# Fitting a minibinder to the helical face of a Bacillus phage protein

The target is a protein from a Bacillus phage, or possibly one domain of it.

Target sequence: MDILGLDPRALATLGALEYTNRRNKLIEDSEKNIYECKEIKEILQSLPKEKQIEVLENQAHFEAVAKMIEQNNLILLEQMKALQLIQK

The starting design is a helical minibinder of 85 residues.

Starting sequence: NKLEELFEGFKEELKELKEEAKKGKLSPEEAEDELLYIMFQFLVAADVEYKKGDIEDKKEFRKEHKKMSKEMMEEYEEFMEELKQ

Modelled complex:
């Protein structure tokens, strides 16, 4: 209750979990020749397989950070609503 | 194998955490924080091991890791429900 947003430990765990799940899905999808769009497919297929995996891992990291920010913003919104209820 | 060792370590720490919570030594908030920490430790340690293997090991590793991550999330949800009483 002494902190705005999510506790840093919760953010780190959320991030690690989201990264792991997203990385595994992206790599599994690429092994099945499934991509989010044609442009991404063409870019990745121009690279050696190991580089394709690196790009997908980097994508998963960025998406995990975005998810951490999204969840933190949801908690902040809830905390702000609770404060307004008290002030009215 | 190493992934199994890491997951058994997580399950042992979870068992100890449940015992401490049952004794009232941890508030629900403290118990959730500790649970999130041991989940984080497993996920990071598993990632380190993943990056050491060859490609054939990596496919089997990902399959087992996905199964263990599902079990871990089920344990998390069960524990959070228990904390609600």
């Amino acid at each position: 209750m002494d902190i705005l947003g999510l506790d840093p430990r919760a953010l780190a765990t959320l991030g690690a979990l989201e990264y792991t799940n997203r990385r595994n899905k992206l790599i599994e999808d690429s092994e099945k020749n499934i991509y989010e769009c044609k442009e991404i497919k063409e870019i990745l297929q121009s690279l050696p397989k190991e580089k394709q995996i690196e790009v997908l891992e980097n994508q998963a990291h960025f998406e995990a950070v975005a998810k951490m920010i999204e969840q933190n913003n949801l908690i902040l919104l809830e905390q702000m609503k609770a404060l307004q209820l008290i002030q009215k | 194998n190493k992934l199994e060792e890491l997951f058994e370590g997580f399950k042992e720490e979870l068992k100890e955490l449940k015992e401490e919570a049952k004794k009232g030594k941890l508030s629900p908030e403290e118990a959730e924080d500790e649970l999130l920490y041991i989940m984080f430790q497993f996920l990071v340690a598993a990632d380190v091991e993943y990056k050491k293997g060859d490609i054939e090991d990596k496919k089997e590793f990902r399959k087992e890791h996905k199964k263990m991550s599902k079990e871990m999330m089920e344990e998390y949800e069960e524990f959070m429900e228990e904390l609600k009483q």

The site on the target is almost entirely helical. It begins with D7, in a loop, and R9, crosses a stretch of small or nonpolar side chains (A10, A12, T13, A16, L17), and turns more polar from Y19 through R23, N24, E28 and E31, with I27 among them. Another helical stretch, from K49 to H61, lies alongside.

Every structure and binding verdict here comes from computation, not from experiment. Each variant is made from the working design, the best so far, and compared with it. Substitutions are always in the binder.

## Helix 2 and the target's alanine-rich stretch

The first variant, L36→M + L43→F + K66→W, ranks worse than the starting design. Originally, L36 rests against the target's A10 and T13, L43 covers its A16 and L17, and K66 forms a salt bridge with its E28. Tryptophan cannot supply that charge, but the variant has no reliable docked structure, so the blame cannot be assigned.

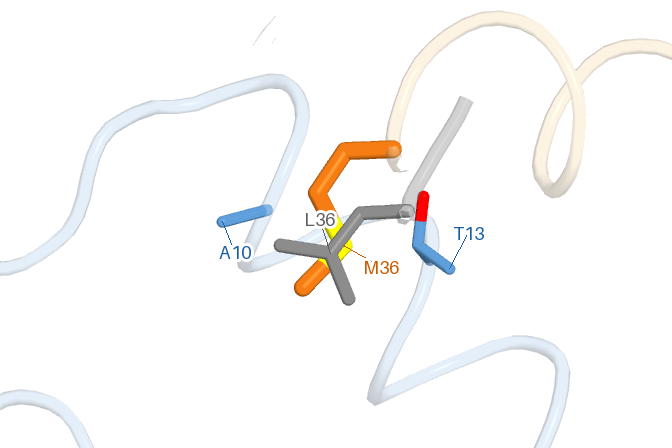
L36→M beside the target's A10 and T13, with the old side chain in gray, the new one in orange and target residues in blue. In every panel, a dashed line is a polar contact in that particular model; the text counts only contacts that most of the models share.

D33→H + M39→L + L43→F leaves the ranking about where it was. H33 removes a negative charge near the target's D7 and hydrogen-bonds to its R9. L39 sits more fully against the target's T13, and F43 covers the same residues as leucine did, while the binder's F40 loses touch with the target's A16. Gains and losses may cancel, and the starting design stays.

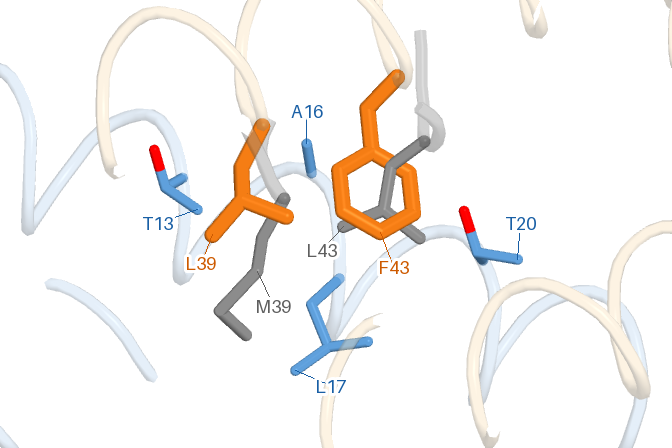
L43→F and M39→L with the target's T13, A16, L17 and T20.

L36→N, on its own, is predicted to bind more tightly. Like leucine, asparagine touches the target's A10 and keeps a backbone hydrogen bond with its T13, though it makes less contact with that threonine. A compact polar group may suit a spot near a hydroxyl, but no new contact explains the gain. This becomes the working design.

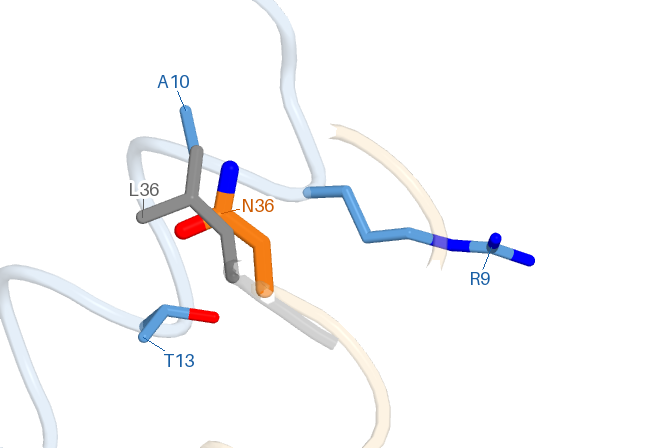
L36→N among the target's R9, A10 and T13.

With N36→H + F40→L, predicted binding is essentially unchanged. Histidine spreads across the target's R9, A10 and T13 and preserves the backbone hydrogen bond. At position 40, phenylalanine spanned the target's A12, T13 and A16, whereas leucine reaches only A12. One change may offset the other, and neither is kept.

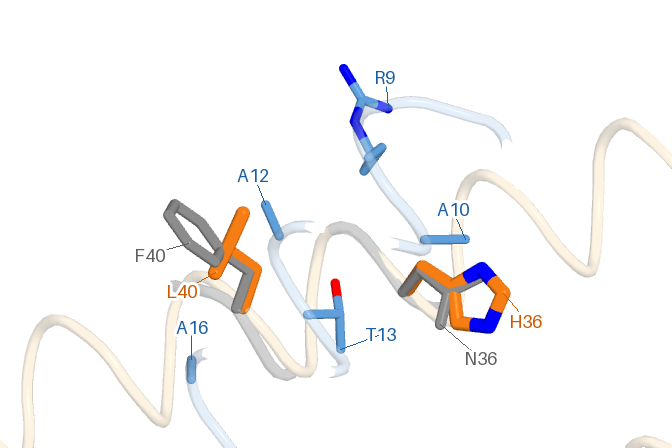
N36→H and F40→L with the target's R9, A10, A12, T13 and A16.

## The charged flank

Y50→W + K58→N + R62→M is predicted to diminish binding. W50 still lies against the target's R23 and hydrogen-bonds to its E57, but N58 and M62 give up salt bridges to the target's E57 and E31, respectively. The binder's D47 and I55 also lose contacts. Although its K51 picks up E57, that apparently does not make up for the losses.

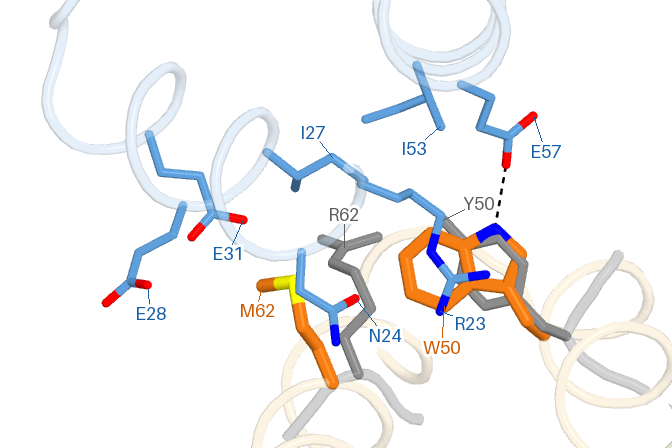
Y50→W and R62→M amid the target's R23, N24, I27, E28, E31, I53 and E57.

## Around the central contact and behind it

F40→L + K51→V + M73→W ranks worse. In the working design, F40 covers the target's alanine-rich stretch, K51 grazes its Y19 and H61, and M73 leans on its L17. The variant cannot be placed on the target with any certainty. Leucine at 40 was tolerated alongside H36, so it need not be the cause here.

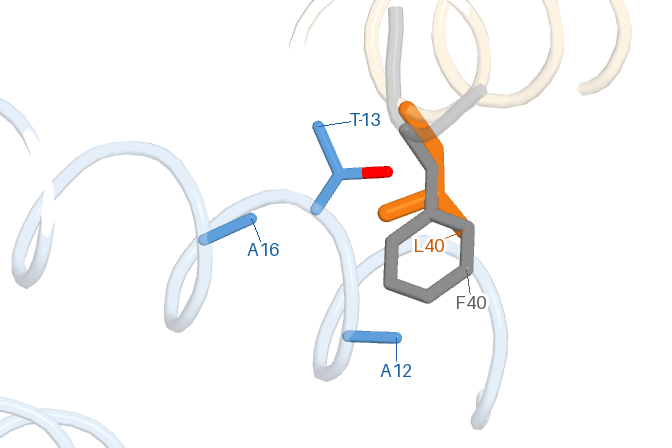
F40→L facing the target's A12, T13 and A16.

The single substitution E13→N is predicted to bind far more weakly. The binder's E13 sits in helix 1 and has no lasting contact with the target, yet the variant yields no dependable complex. Interface contacts do not explain this. Asparagine is a poorer helix former than glutamate, so an effect on the binder's own fold is one possibility.

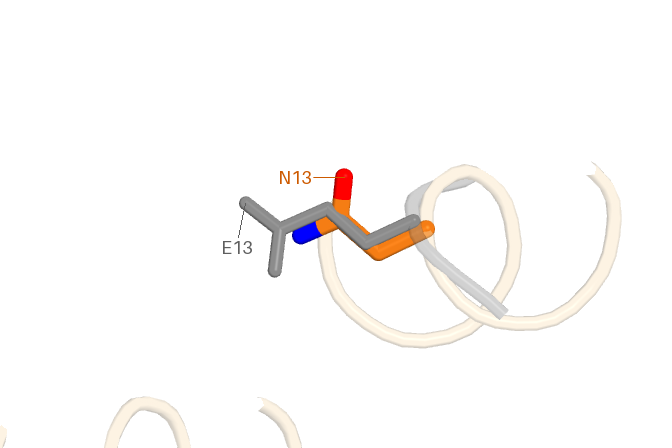
E13→N, with no target residue close enough to be drawn.

M39→Y + L43→V also ranks far worse. M39 had rested on the target's T13 and L43 on its A16 and L17, and where their replacements would sit is uncertain. Tyrosine could crowd the contact, while valine, short and branched near the backbone, could underfill it.

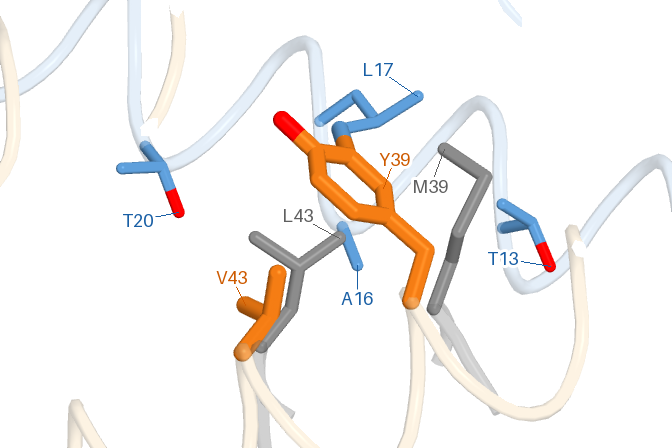
L43→V and M39→Y near the target's T13, A16, L17 and T20.

For D33→E + Y37→I + F40→P, the prediction is weaker binding. In the working design D33 forms a salt bridge with the target's R9, which the longer E33 only brushes. I37 keeps tyrosine's contact with that arginine, but P40 no longer reaches the target's A16. Proline also lacks the backbone NH that a helix relies on, so it may distort helix 2.

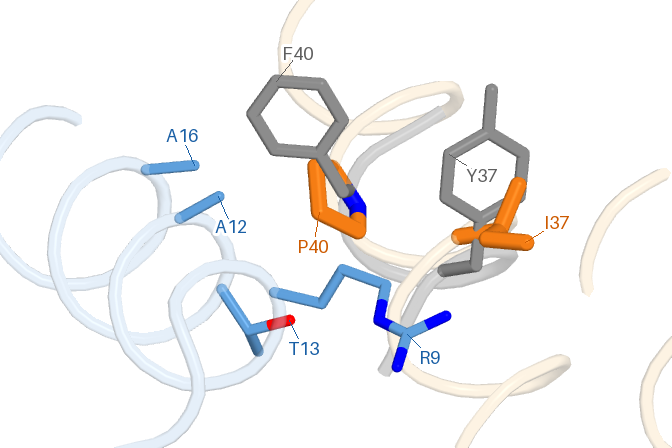
F40→P and Y37→I with the target's R9, A12, T13 and A16.

## Helices 2 and 3, from R9 to R23 on the target

F40→Y + F61→M + H65→Q is predicted to boost binding by a wide margin. Y40 covers the target's A12, T13 and A16 just as phenylalanine did, and position 61 makes no consistent target contact before or after. Q65 trades histidine's contact with the target's T20 for a hydrogen bond to its R23, a natural pairing of amide and arginine. That bond may help, but no variant separates the three substitutions. All are carried forward.

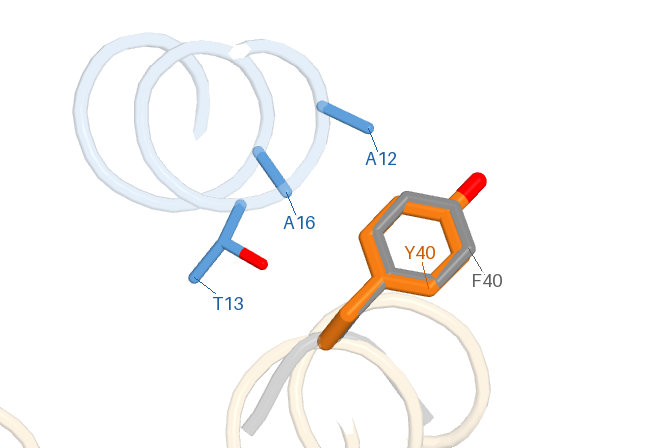
F40→Y over the target's A12, T13 and A16.

D33→S + S69→V ranks better. Serine gives up aspartate's salt bridge with the target's R9 but hydrogen-bonds to that residue, including through the backbone, and the binder's E34 takes over the bridge. The arginine thus keeps an acidic partner while the likely repulsion from the target's D7 disappears. V69 only skims the target's L17, T20 and N21, much as serine skimmed the latter two. Either change could contribute, and both join the working design.

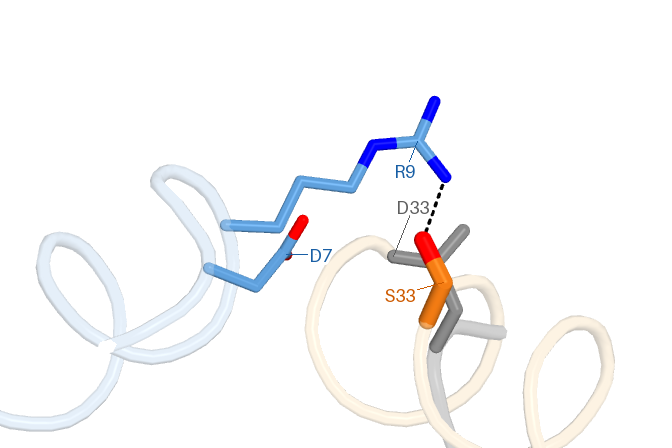
D33→S next to the target's D7 and R9.

## Positions 62 and 36, toward opposite ends of the site

R62→D + Q65→H is predicted to bind much more weakly. R62 lay along the target's N24 and I27 and ended in a salt bridge with its E31. Aspartate scarcely reaches N24 and brings a negative charge to an acidic neighborhood. H65 retains the hydrogen bond to the target's R23, which makes position 62 the likelier culprit, though the binder's Y40 and Y50 also lose some contact.

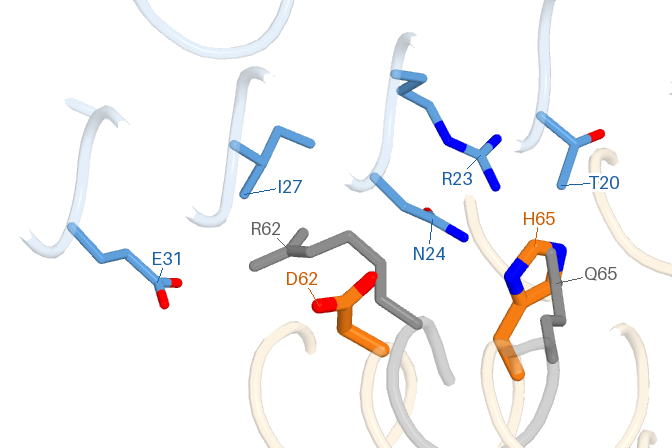
R62→D and Q65→H with the target's T20, R23, N24, I27 and E31.

Y37→E + K59→N + R62→M ranks far below the working design. E37 replaces tyrosine's contact with the target's R9 by a salt bridge, but the binder's E34 loses its own bridge to R9. M62 still lies against the target's N24 and I27, and N59 hydrogen-bonds to its E31, which K59 hardly reached. These neutral contacts may be a poor exchange for the arginine's charge pairing.

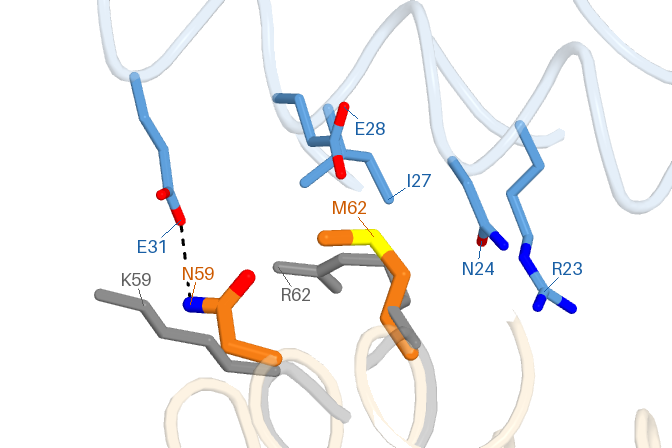
R62→M and K59→N near the target's R23, N24, I27, E28 and E31.

N36→K alone is predicted to diminish binding sharply. In the working design, asparagine nestles among the target's R9, A10 and T13, and with lysine no trustworthy binding arrangement emerges. Leucine, asparagine and histidine have all docked here, so the trouble may be a long, positively charged side chain beside R9.

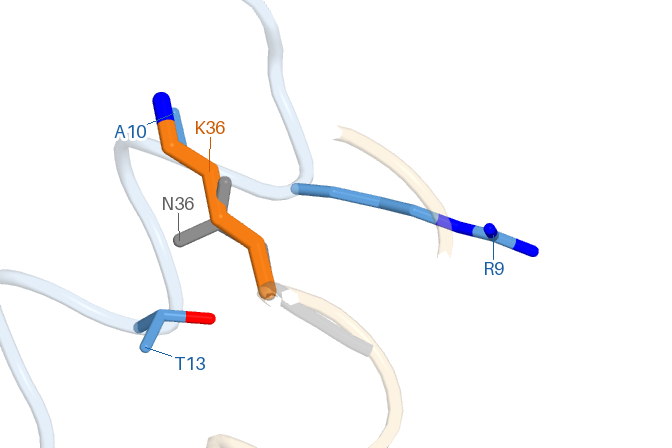
N36→K laid onto the earlier design's pose, with the target's R9, A10 and T13.

R62→F, another lone substitution, ranks far worse. The ring touches the target's N24 and E28 but loses both the contact with I27 and the salt bridge to E31. Together with the aspartate and methionine variants, this suggests that the position needs arginine's combination of reach and positive charge.

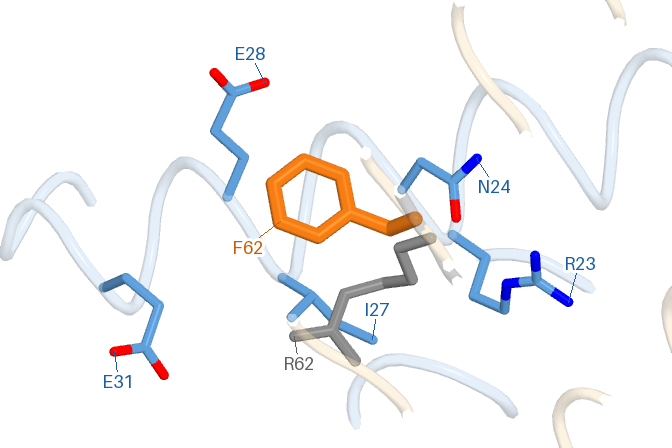
R62→F among the target's R23, N24, I27, E28 and E31.

## Both edges of the interface

With E34→R + Y37→R + Y40→E, predicted binding is far weaker. E34 and Y37 both engaged the target's R9, and Y40 covered its A12, T13 and A16. The variant has no credible docked model, but the chemistry suggests why: it puts positive charges beside an arginine and an acid over a largely nonpolar surface.

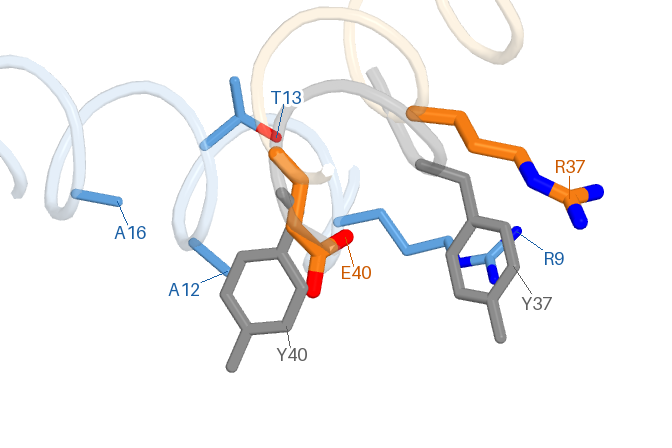
Y40→E and Y37→R with the target's R9, A12, T13 and A16.

K58→Y + K66→T is predicted to diminish binding greatly. The lysines formed salt bridges with the target's E57 and E28, respectively. Instead, Y58 settles against the target's I27 and I53, and T66 hydrogen-bonds to its N24. The binder's D47 and Y50 also lose hydrogen bonds, so the new contacts seem to cost more than they return.

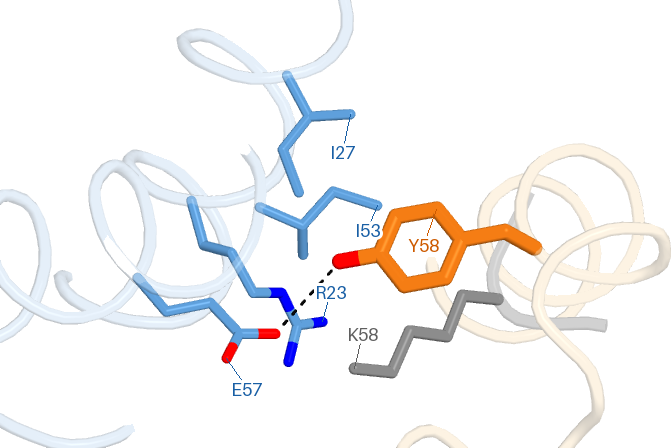
K58→Y beside the target's R23, I27, I53 and E57.

Y50→A + V69→S ranks much worse. Tyrosine lay against the target's R23 and E57 and hydrogen-bonded to the latter, while alanine keeps no regular contact. The binder's D47 loses the target's Y19, and new salt bridges from its K51 and K58 do not rescue the variant. Since position 69 touches only lightly either way, the missing ring is the more probable cause.

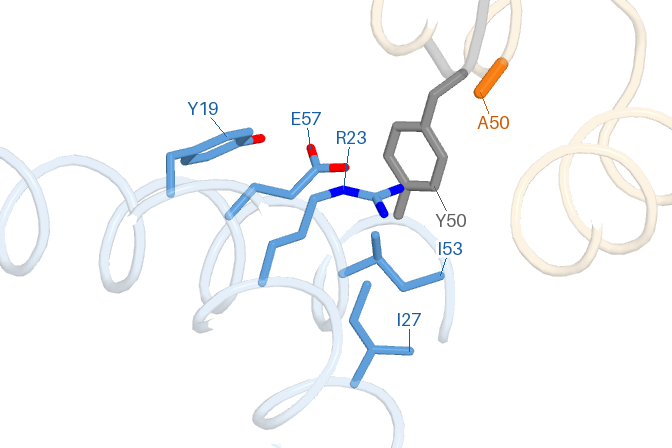
Y50→A with the target's Y19, R23, I27, I53 and E57.

## The whole interface

The best design overall carries D33→S + L36→N + F40→Y + F61→M + H65→Q + S69→V. It ranks far better than the start, and its interface is predicted with confidence.

Final sequence: NKLEELFEGFKEELKELKEEAKKGKLSPEEAESELNYIMYQFLVAADVEYKKGDIEDKKEMRKEQKKMVKEMMEEYEEFMEELKQ

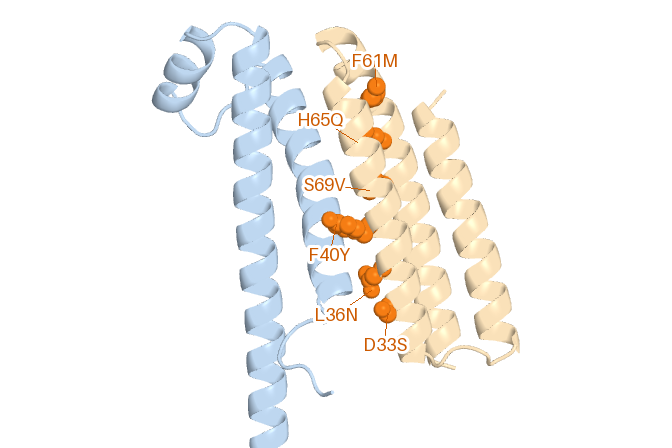
The final complex, with the target in pale blue, the binder in pale orange and side chains that differ from the start as orange spheres.

On binder helix 2, the predictions favor neutral S33 near the target's D7, with E34 and Y37 attending its R9, and a compact, uncharged asparagine at 36. They favor an aromatic ring at 40 over the target's alanines, with nonpolar M39 and L43 beside it and M73 from helix 3 against the target's L17.

Toward the polar end, they favor D47, Y50 and Q65 around the target's R23, and I55 against its I53. Positive side chains at 58, 62 and 66 meet the target's E57, E31 and E28, with the clearest evidence for arginine at 62.

The predictions argue against lysine at 36, phenylalanine at 62 and asparagine at binder position 13, each tested alone. Combined substitutions also caution against positive charge near the target's R9, proline or an acid at 40, alanine at 50, and trading helix 3's salt bridges for neutral contacts.